The target is the nucleoid-associated protein YbaB from Nocardia: MVTDFAALEADATAQIHRMRRLAEDIAAIKVDHTSDDATVTAVVDGAGRLLDLRLTEGISRLSPTEFDSAVVTAASVAAQRALAVRGGLVEDFNSKVNKQQQGEQ

The starting binder is a nanobody, numbered sequentially along its chain: QVQLQESGGGLVQAGGSLRLSCAGSGRFNILTLIAWFRQAPGKEREFVSSIFLLNDRKVYRDSVKGRFTIARDNAANAVYLQMNSLKPEDTAVYYCAAIDLVTLKSYWGQGTQVTVSS

Every structure here is computed, and every effect reflects a model's rating of the interface rather than a measurement.

Round 1 changes binder Phe52 to His and Leu104 to Phe, and predicted binding is greatly reduced. In the starting design, Phe52 in CDR2 lies against target Leu50, Asp52 and Leu53, while Leu104 in CDR3 meets target Val72. The variant cannot be placed reliably. Polar histidine may suit the leucines poorly, but either change could be responsible.

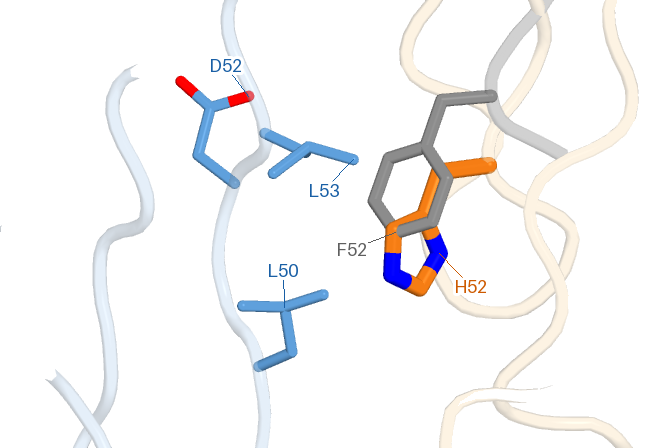
Phe52 to His beside target Leu50, Asp52 and Leu53, with the old side chain gray, the new one orange and target residues blue. Throughout, dashed lines are the polar contacts of just the one model drawn; the text follows the consensus of the predictions, so the two can differ.

Round 2 tries Phe52 to Leu with Ile99 to Leu, which is predicted to weaken binding sharply. Binder Ile99, in CDR3, normally rests on target Phe67, Asp68 and Val71. Both replacements are hydrophobic, yet no dependable complex emerges, suggesting that shape matters at one or both positions.

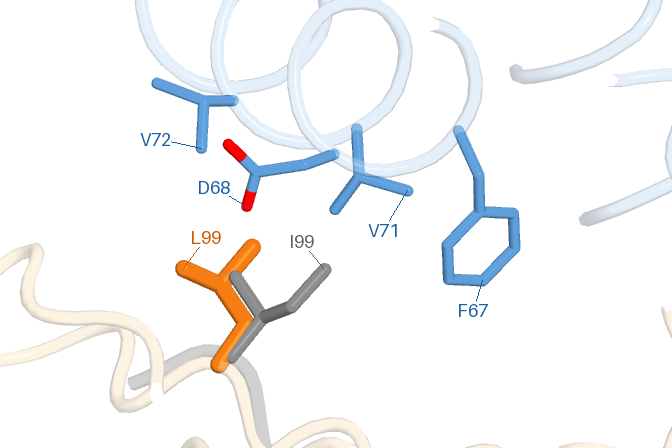
Ile99 to Leu, overlaid on the parent's pose, near target Phe67, Asp68 and Val71.

In round 3, Ile99 to Tyr and Leu104 to Ser give a design far inferior by the score. The original side chains cover a helical stretch of the target from Phe67 to Val72. More polar replacements may cover it less well, although the variant's placement is too uncertain to tell.

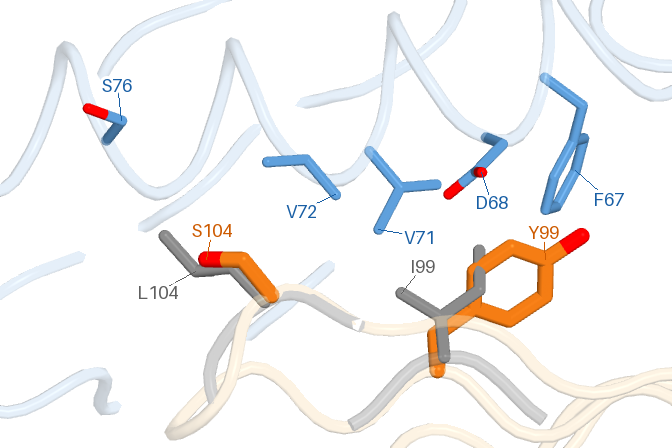
Ile99 to Tyr and Leu104 to Ser along target Phe67, Asp68, Val71 and Val72.

Round 4 changes Arg57 to His in CDR2 and is predicted to strengthen binding. The arginine forms a salt bridge with target Asp52, but also sits against the positively charged target Arg54. Histidine gives up the bridge, still touches that arginine and hydrogen bonds to the backbone of target Leu55. Less repulsion and the new bond plausibly outweigh the loss. His57 enters the parent sequence, the design on which subsequent changes are made.

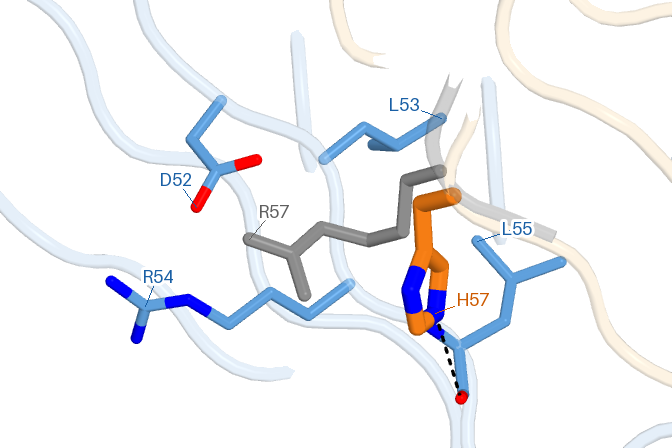
Arg57 to His beside target Asp52, Arg54 and Leu55.

Round 5 pairs Phe52 to Leu with Ile99 to Gln, and is predicted to impair binding severely. The model finds no convincing arrangement. Removing the ring beside target Leu50 and Leu53 could be costly, as could putting a polar amide against target Phe67 and Val71.

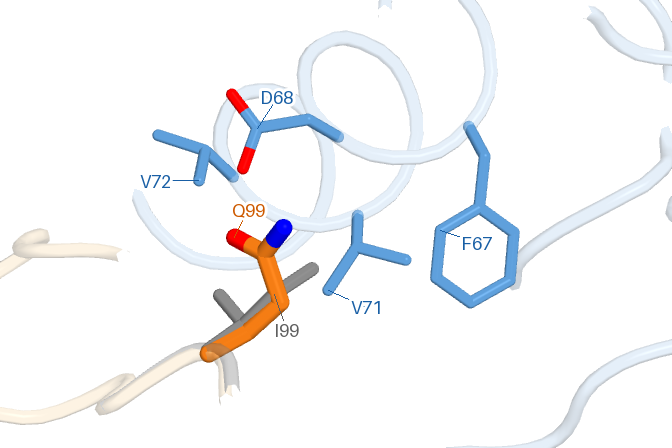
Ile99 to Gln, overlaid on the parent's pose, near target Phe67 and Val71.

With Leu31 to Tyr in round 6, predicted binding is essentially unchanged. This CDR1 position keeps its contact with target Leu50 and now also reaches target Arg49. The extra reach brings no evident benefit, so the parent sequence keeps leucine.

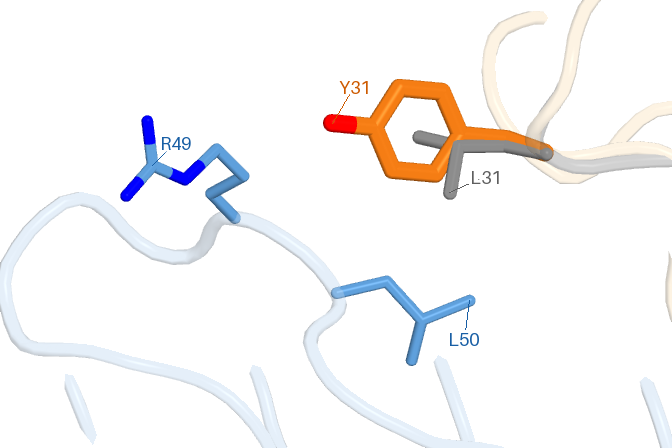
Leu31 to Tyr beside target Arg49 and Leu50.

Round 7 changes Asn55 to Gln and Leu101 to Thr, and predicted binding is much reduced. Glutamine trades a hydrogen bond to target Asp52 for one to the backbone of target Leu51. In CDR3, Leu101 spans target Leu50, Leu53 and Val71, whereas threonine reaches only Leu50. Uncovering this hydrophobic patch is a likely contributor.

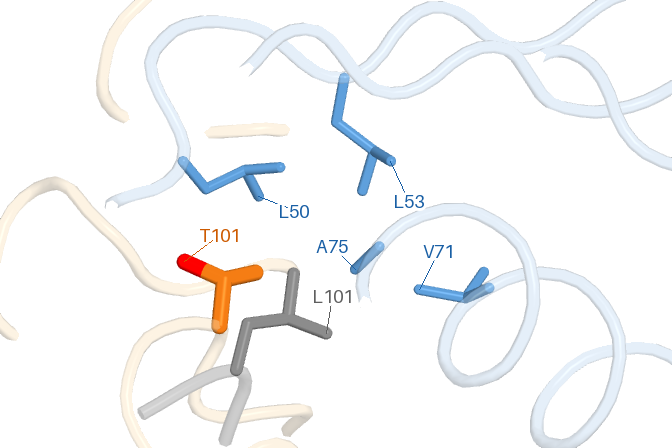
Leu101 to Thr facing target Leu50, Leu53 and Val71.

Round 8 combines Leu54 to Arg with Val59 to Phe, and the result is superior by the score. Binder Arg54 keeps the contact with target Leu51 and adds a hydrogen bond to the backbone of target Leu50, despite approaching the like-charged target Arg49. Phe59 retains target Leu55 and Ile59 and extends to Thr56 and Glu57. The bond, the broader packing or both may help, and both changes join the parent sequence.

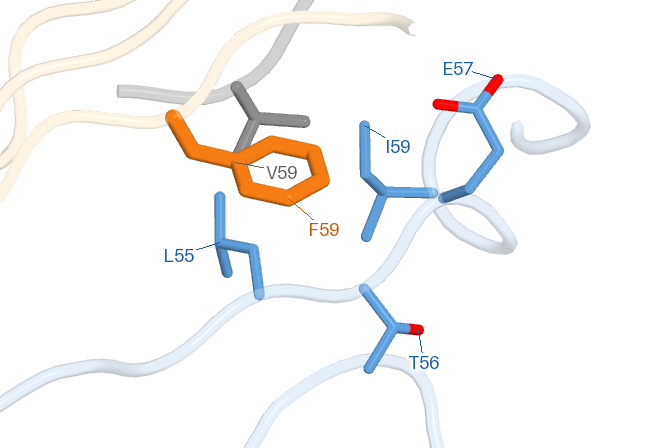
Val59 to Phe beside target Leu55, Thr56, Glu57 and Ile59.

In round 9, His57 to Tyr and Phe59 to His are predicted to weaken binding greatly. Tyrosine loses the hydrogen bonds that His57 now makes to target Asp52 and the backbone of target Leu53. His59 bonds to the backbone of target Leu55 but no longer touches Glu57 or Ile59. The new bond apparently cannot repay those losses.

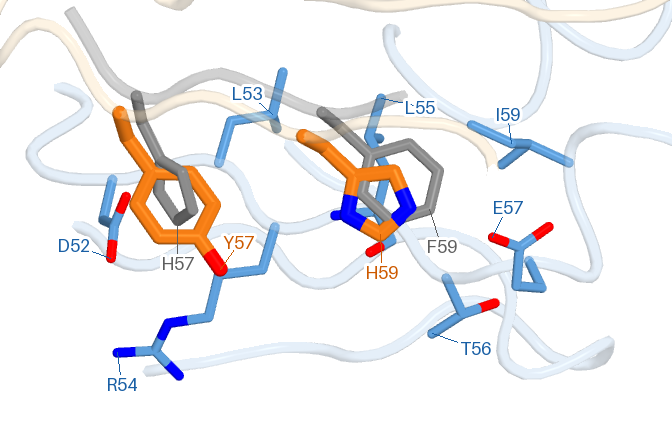
His57 to Tyr and Phe59 to His along target Asp52 through Glu57 and Ile59.

Round 10 changes binder Arg54 to Leu and Ser106 to Ala, giving a design far inferior by the score. Leucine still touches target Leu51 but cannot offer arginine's hydrogen bond to the Leu50 backbone. Alanine likewise stays against target Asp68 without serine's hydrogen bond. Either missing bond could matter.

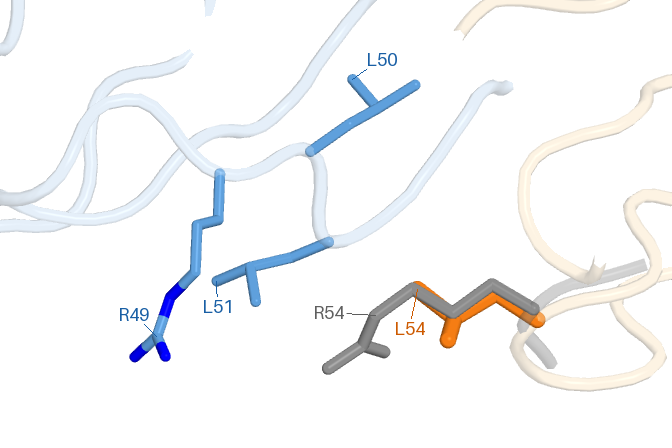
Binder Arg54 to Leu beside target Arg49, Leu50 and Leu51.

Round 11 brings His57 to Ile and Phe59 to Tyr, and predicted binding is sharply reduced. Isoleucine only grazes target Asp52 and loses histidine's hydrogen bonds. Tyr59 bonds to the backbone of target Leu55 but leaves target Ile59. As in round 9, this stretch seems to prefer the histidine and phenylalanine pairing.

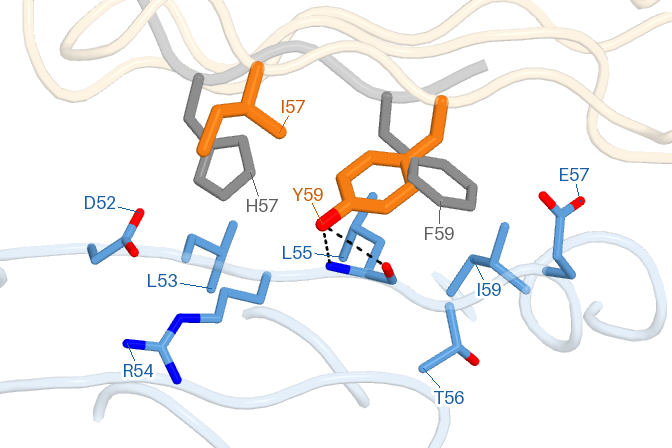
His57 to Ile and Phe59 to Tyr near target Asp52, Arg54, Leu55 and Ile59.

In round 12, binder Arg54 to Tyr and Leu101 to Phe leave predicted binding about the same. Phe101 adds target Leu53 and Ala75 to its contacts, while Tyr54 touches target Leu51 without arginine's backbone hydrogen bond. A gain and a loss may be cancelling, and the parent sequence stays as it is.

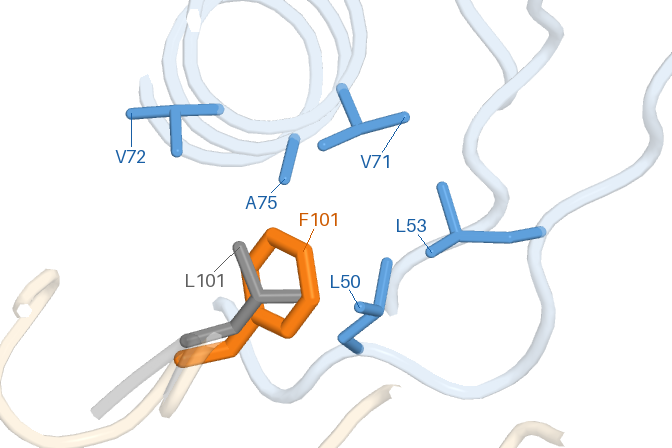
Leu101 to Phe among target Leu50, Leu53, Val71, Val72 and Ala75.

Round 13 changes Ser50 to His, which is predicted to impair binding heavily. This small CDR2 residue only brushes target Leu55, and with histidine the binder has no reliable placement. There may simply be no room for a ring here.

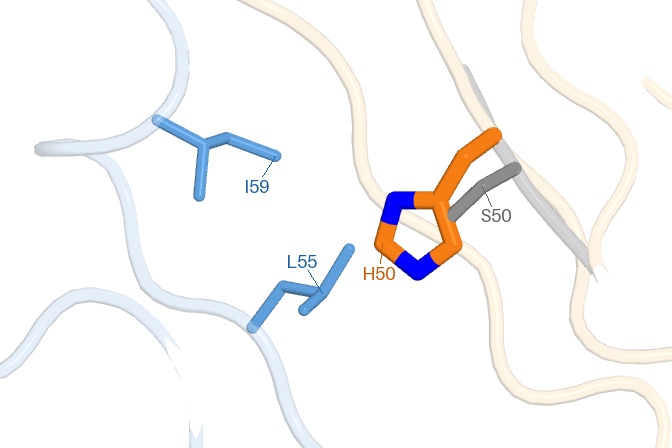
Ser50 to His near target Leu55 and Ile59.

Round 14 tries Ile99 to Trp with Leu101 to Phe, and is predicted to improve binding. Tryptophan keeps the contacts with target Phe67, Asp68 and Val71 and adds a hydrogen bond to Asp68. Its broad ring and NH group seem well matched to an oily surface bordered by an acid. Phe101 gains target Leu53 and Ala75 while leaving Val72. Both changes enter the parent sequence, though neither has been tried alone.

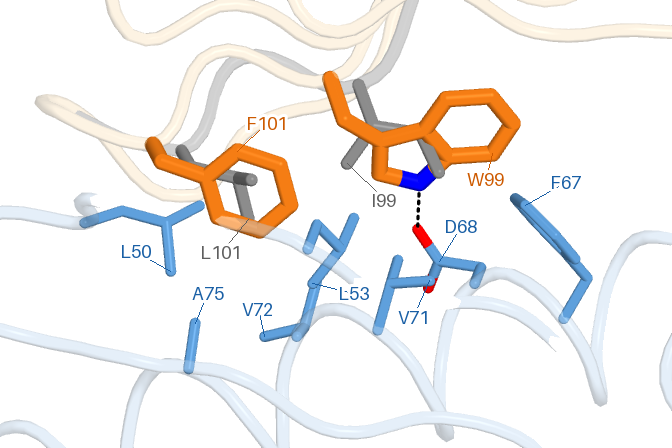
Ile99 to Trp and Leu101 to Phe near target Leu53, Phe67, Asp68, Val71 and Ala75.

With Leu33 to Lys in round 15, predicted binding is greatly reduced. Leu33, in CDR1, nestles against target Leu53 and Phe67, and the lysine variant yields no trustworthy complex. The likely cost is burying a charge among hydrophobic side chains.

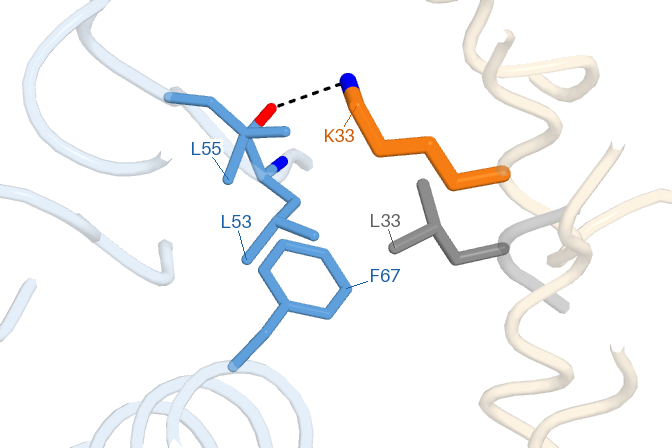
Leu33 to Lys facing target Leu53, Leu55 and Phe67.

Round 16 changes Leu31 to Asp, and the design is about level by the score. Aspartate drops leucine's contact with target Arg49 and only skims target Leu50. It is not kept, but together with the earlier tyrosine it suggests that position 31 contributes little.

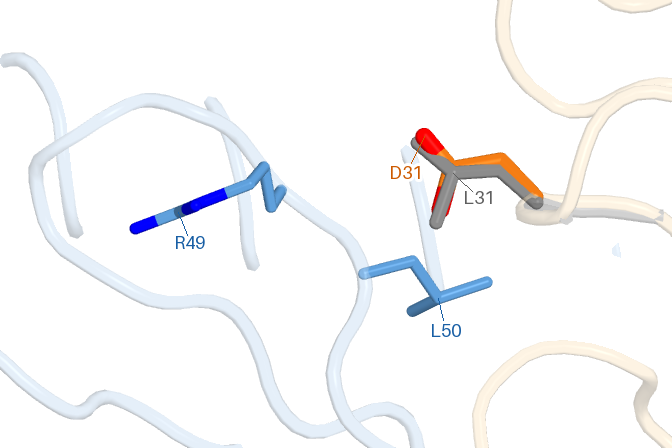
Leu31 to Asp beside target Arg49 and Leu50.

In round 17, Ser106 to Trp is predicted to weaken binding drastically. In the current parent sequence, this CDR3 serine makes only glancing contact with target Asp68. The variant cannot be positioned with confidence, perhaps because so large a ring crowds the target helix or the binder's own loop.

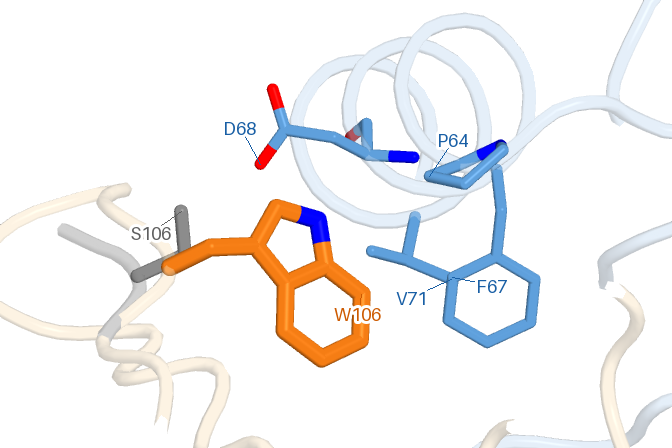
Ser106 to Trp, overlaid on the parent's pose, near target Pro64, Phe67 and Asp68.

Round 18 pairs binder Arg54 to Gly with Ser106 to Asp, and is far inferior by the score. Glycine gives up arginine's packing and backbone hydrogen bond, both now with target Leu51. Asp106 puts a negative charge near target Asp68. Lost contact and repulsion are both plausible causes.

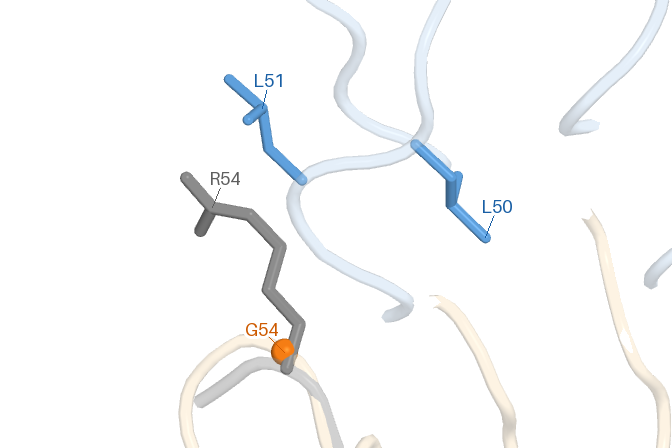
Binder Arg54 to Gly beside target Leu50 and Leu51.

Round 19 changes Asn55 to Leu and Phe101 to Lys, and predicted binding is reduced. Leucine touches target Asp52 but cannot hydrogen bond to it as asparagine does. Lysine makes no lasting contact, vacating target Leu50, Leu53, Val71 and Ala75. Each change appears to mismatch the chemistry it faces.

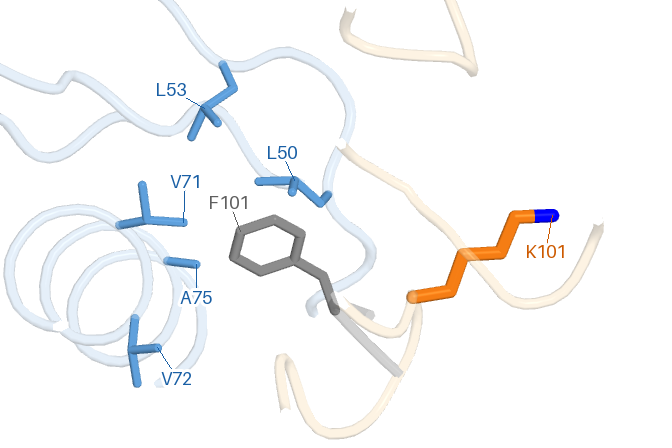
Phe101 to Lys near target Leu50, Leu53, Val71 and Ala75.

The best design is the one from round 14, carrying Leu54 to Arg, Arg57 to His, Val59 to Phe, Ile99 to Trp and Leu101 to Phe. Its interface is modelled with confidence, and predicted binding is greatly improved over the start.

Its sequence is: QVQLQESGGGLVQAGGSLRLSCAGSGRFNILTLIAWFRQAPGKEREFVSSIFLRNDHKFYRDSVKGRFTIARDNAANAVYLQMNSLKPEDTAVYYCAAWDFVTLKSYWGQGTQVTVSS

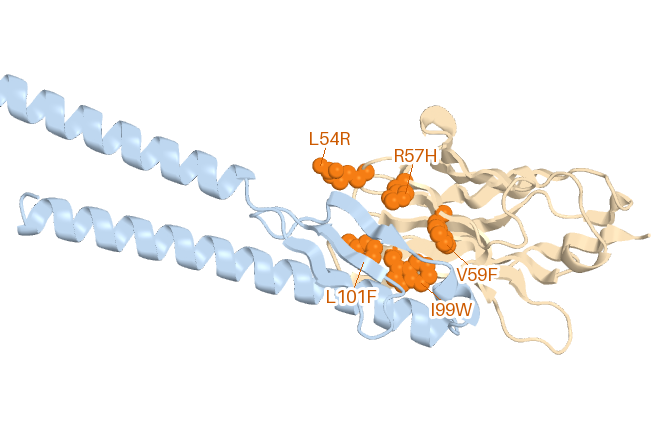
The final complex, with the target pale blue, the binder pale orange and side chains that differ from the start as orange spheres.

Against YbaB, the predictions favor broad hydrophobic coverage of target Leu50, Leu53, Phe67 and Val71. Binder Leu33, Phe52, Trp99 and Phe101 supply it, with the tryptophan also hydrogen bonding to target Asp68. Binder Phe59 extends the cover to target Leu55 and Ile59. Framework residues Phe37, Arg45, Phe47 and Trp108 gather around target Pro64 and Phe67, though no alternatives are tested there.

Along the target strand, the predictions favor hydrogen bonding side chains: binder Arg54 to the backbone, and Asn55 and His57 to target Asp52. At position 57, which neighbors a target arginine, histidine is preferred to arginine.

They disfavor a charge at binder position 33 and bulky rings in place of Ser50 or Ser106. Paired changes also argue, less directly, against replacing Phe52, putting polar residues at 101 or placing an acid beside target Asp68. Binder position 31 looks the most forgiving, accepting both an aromatic ring and an acid with little predicted effect.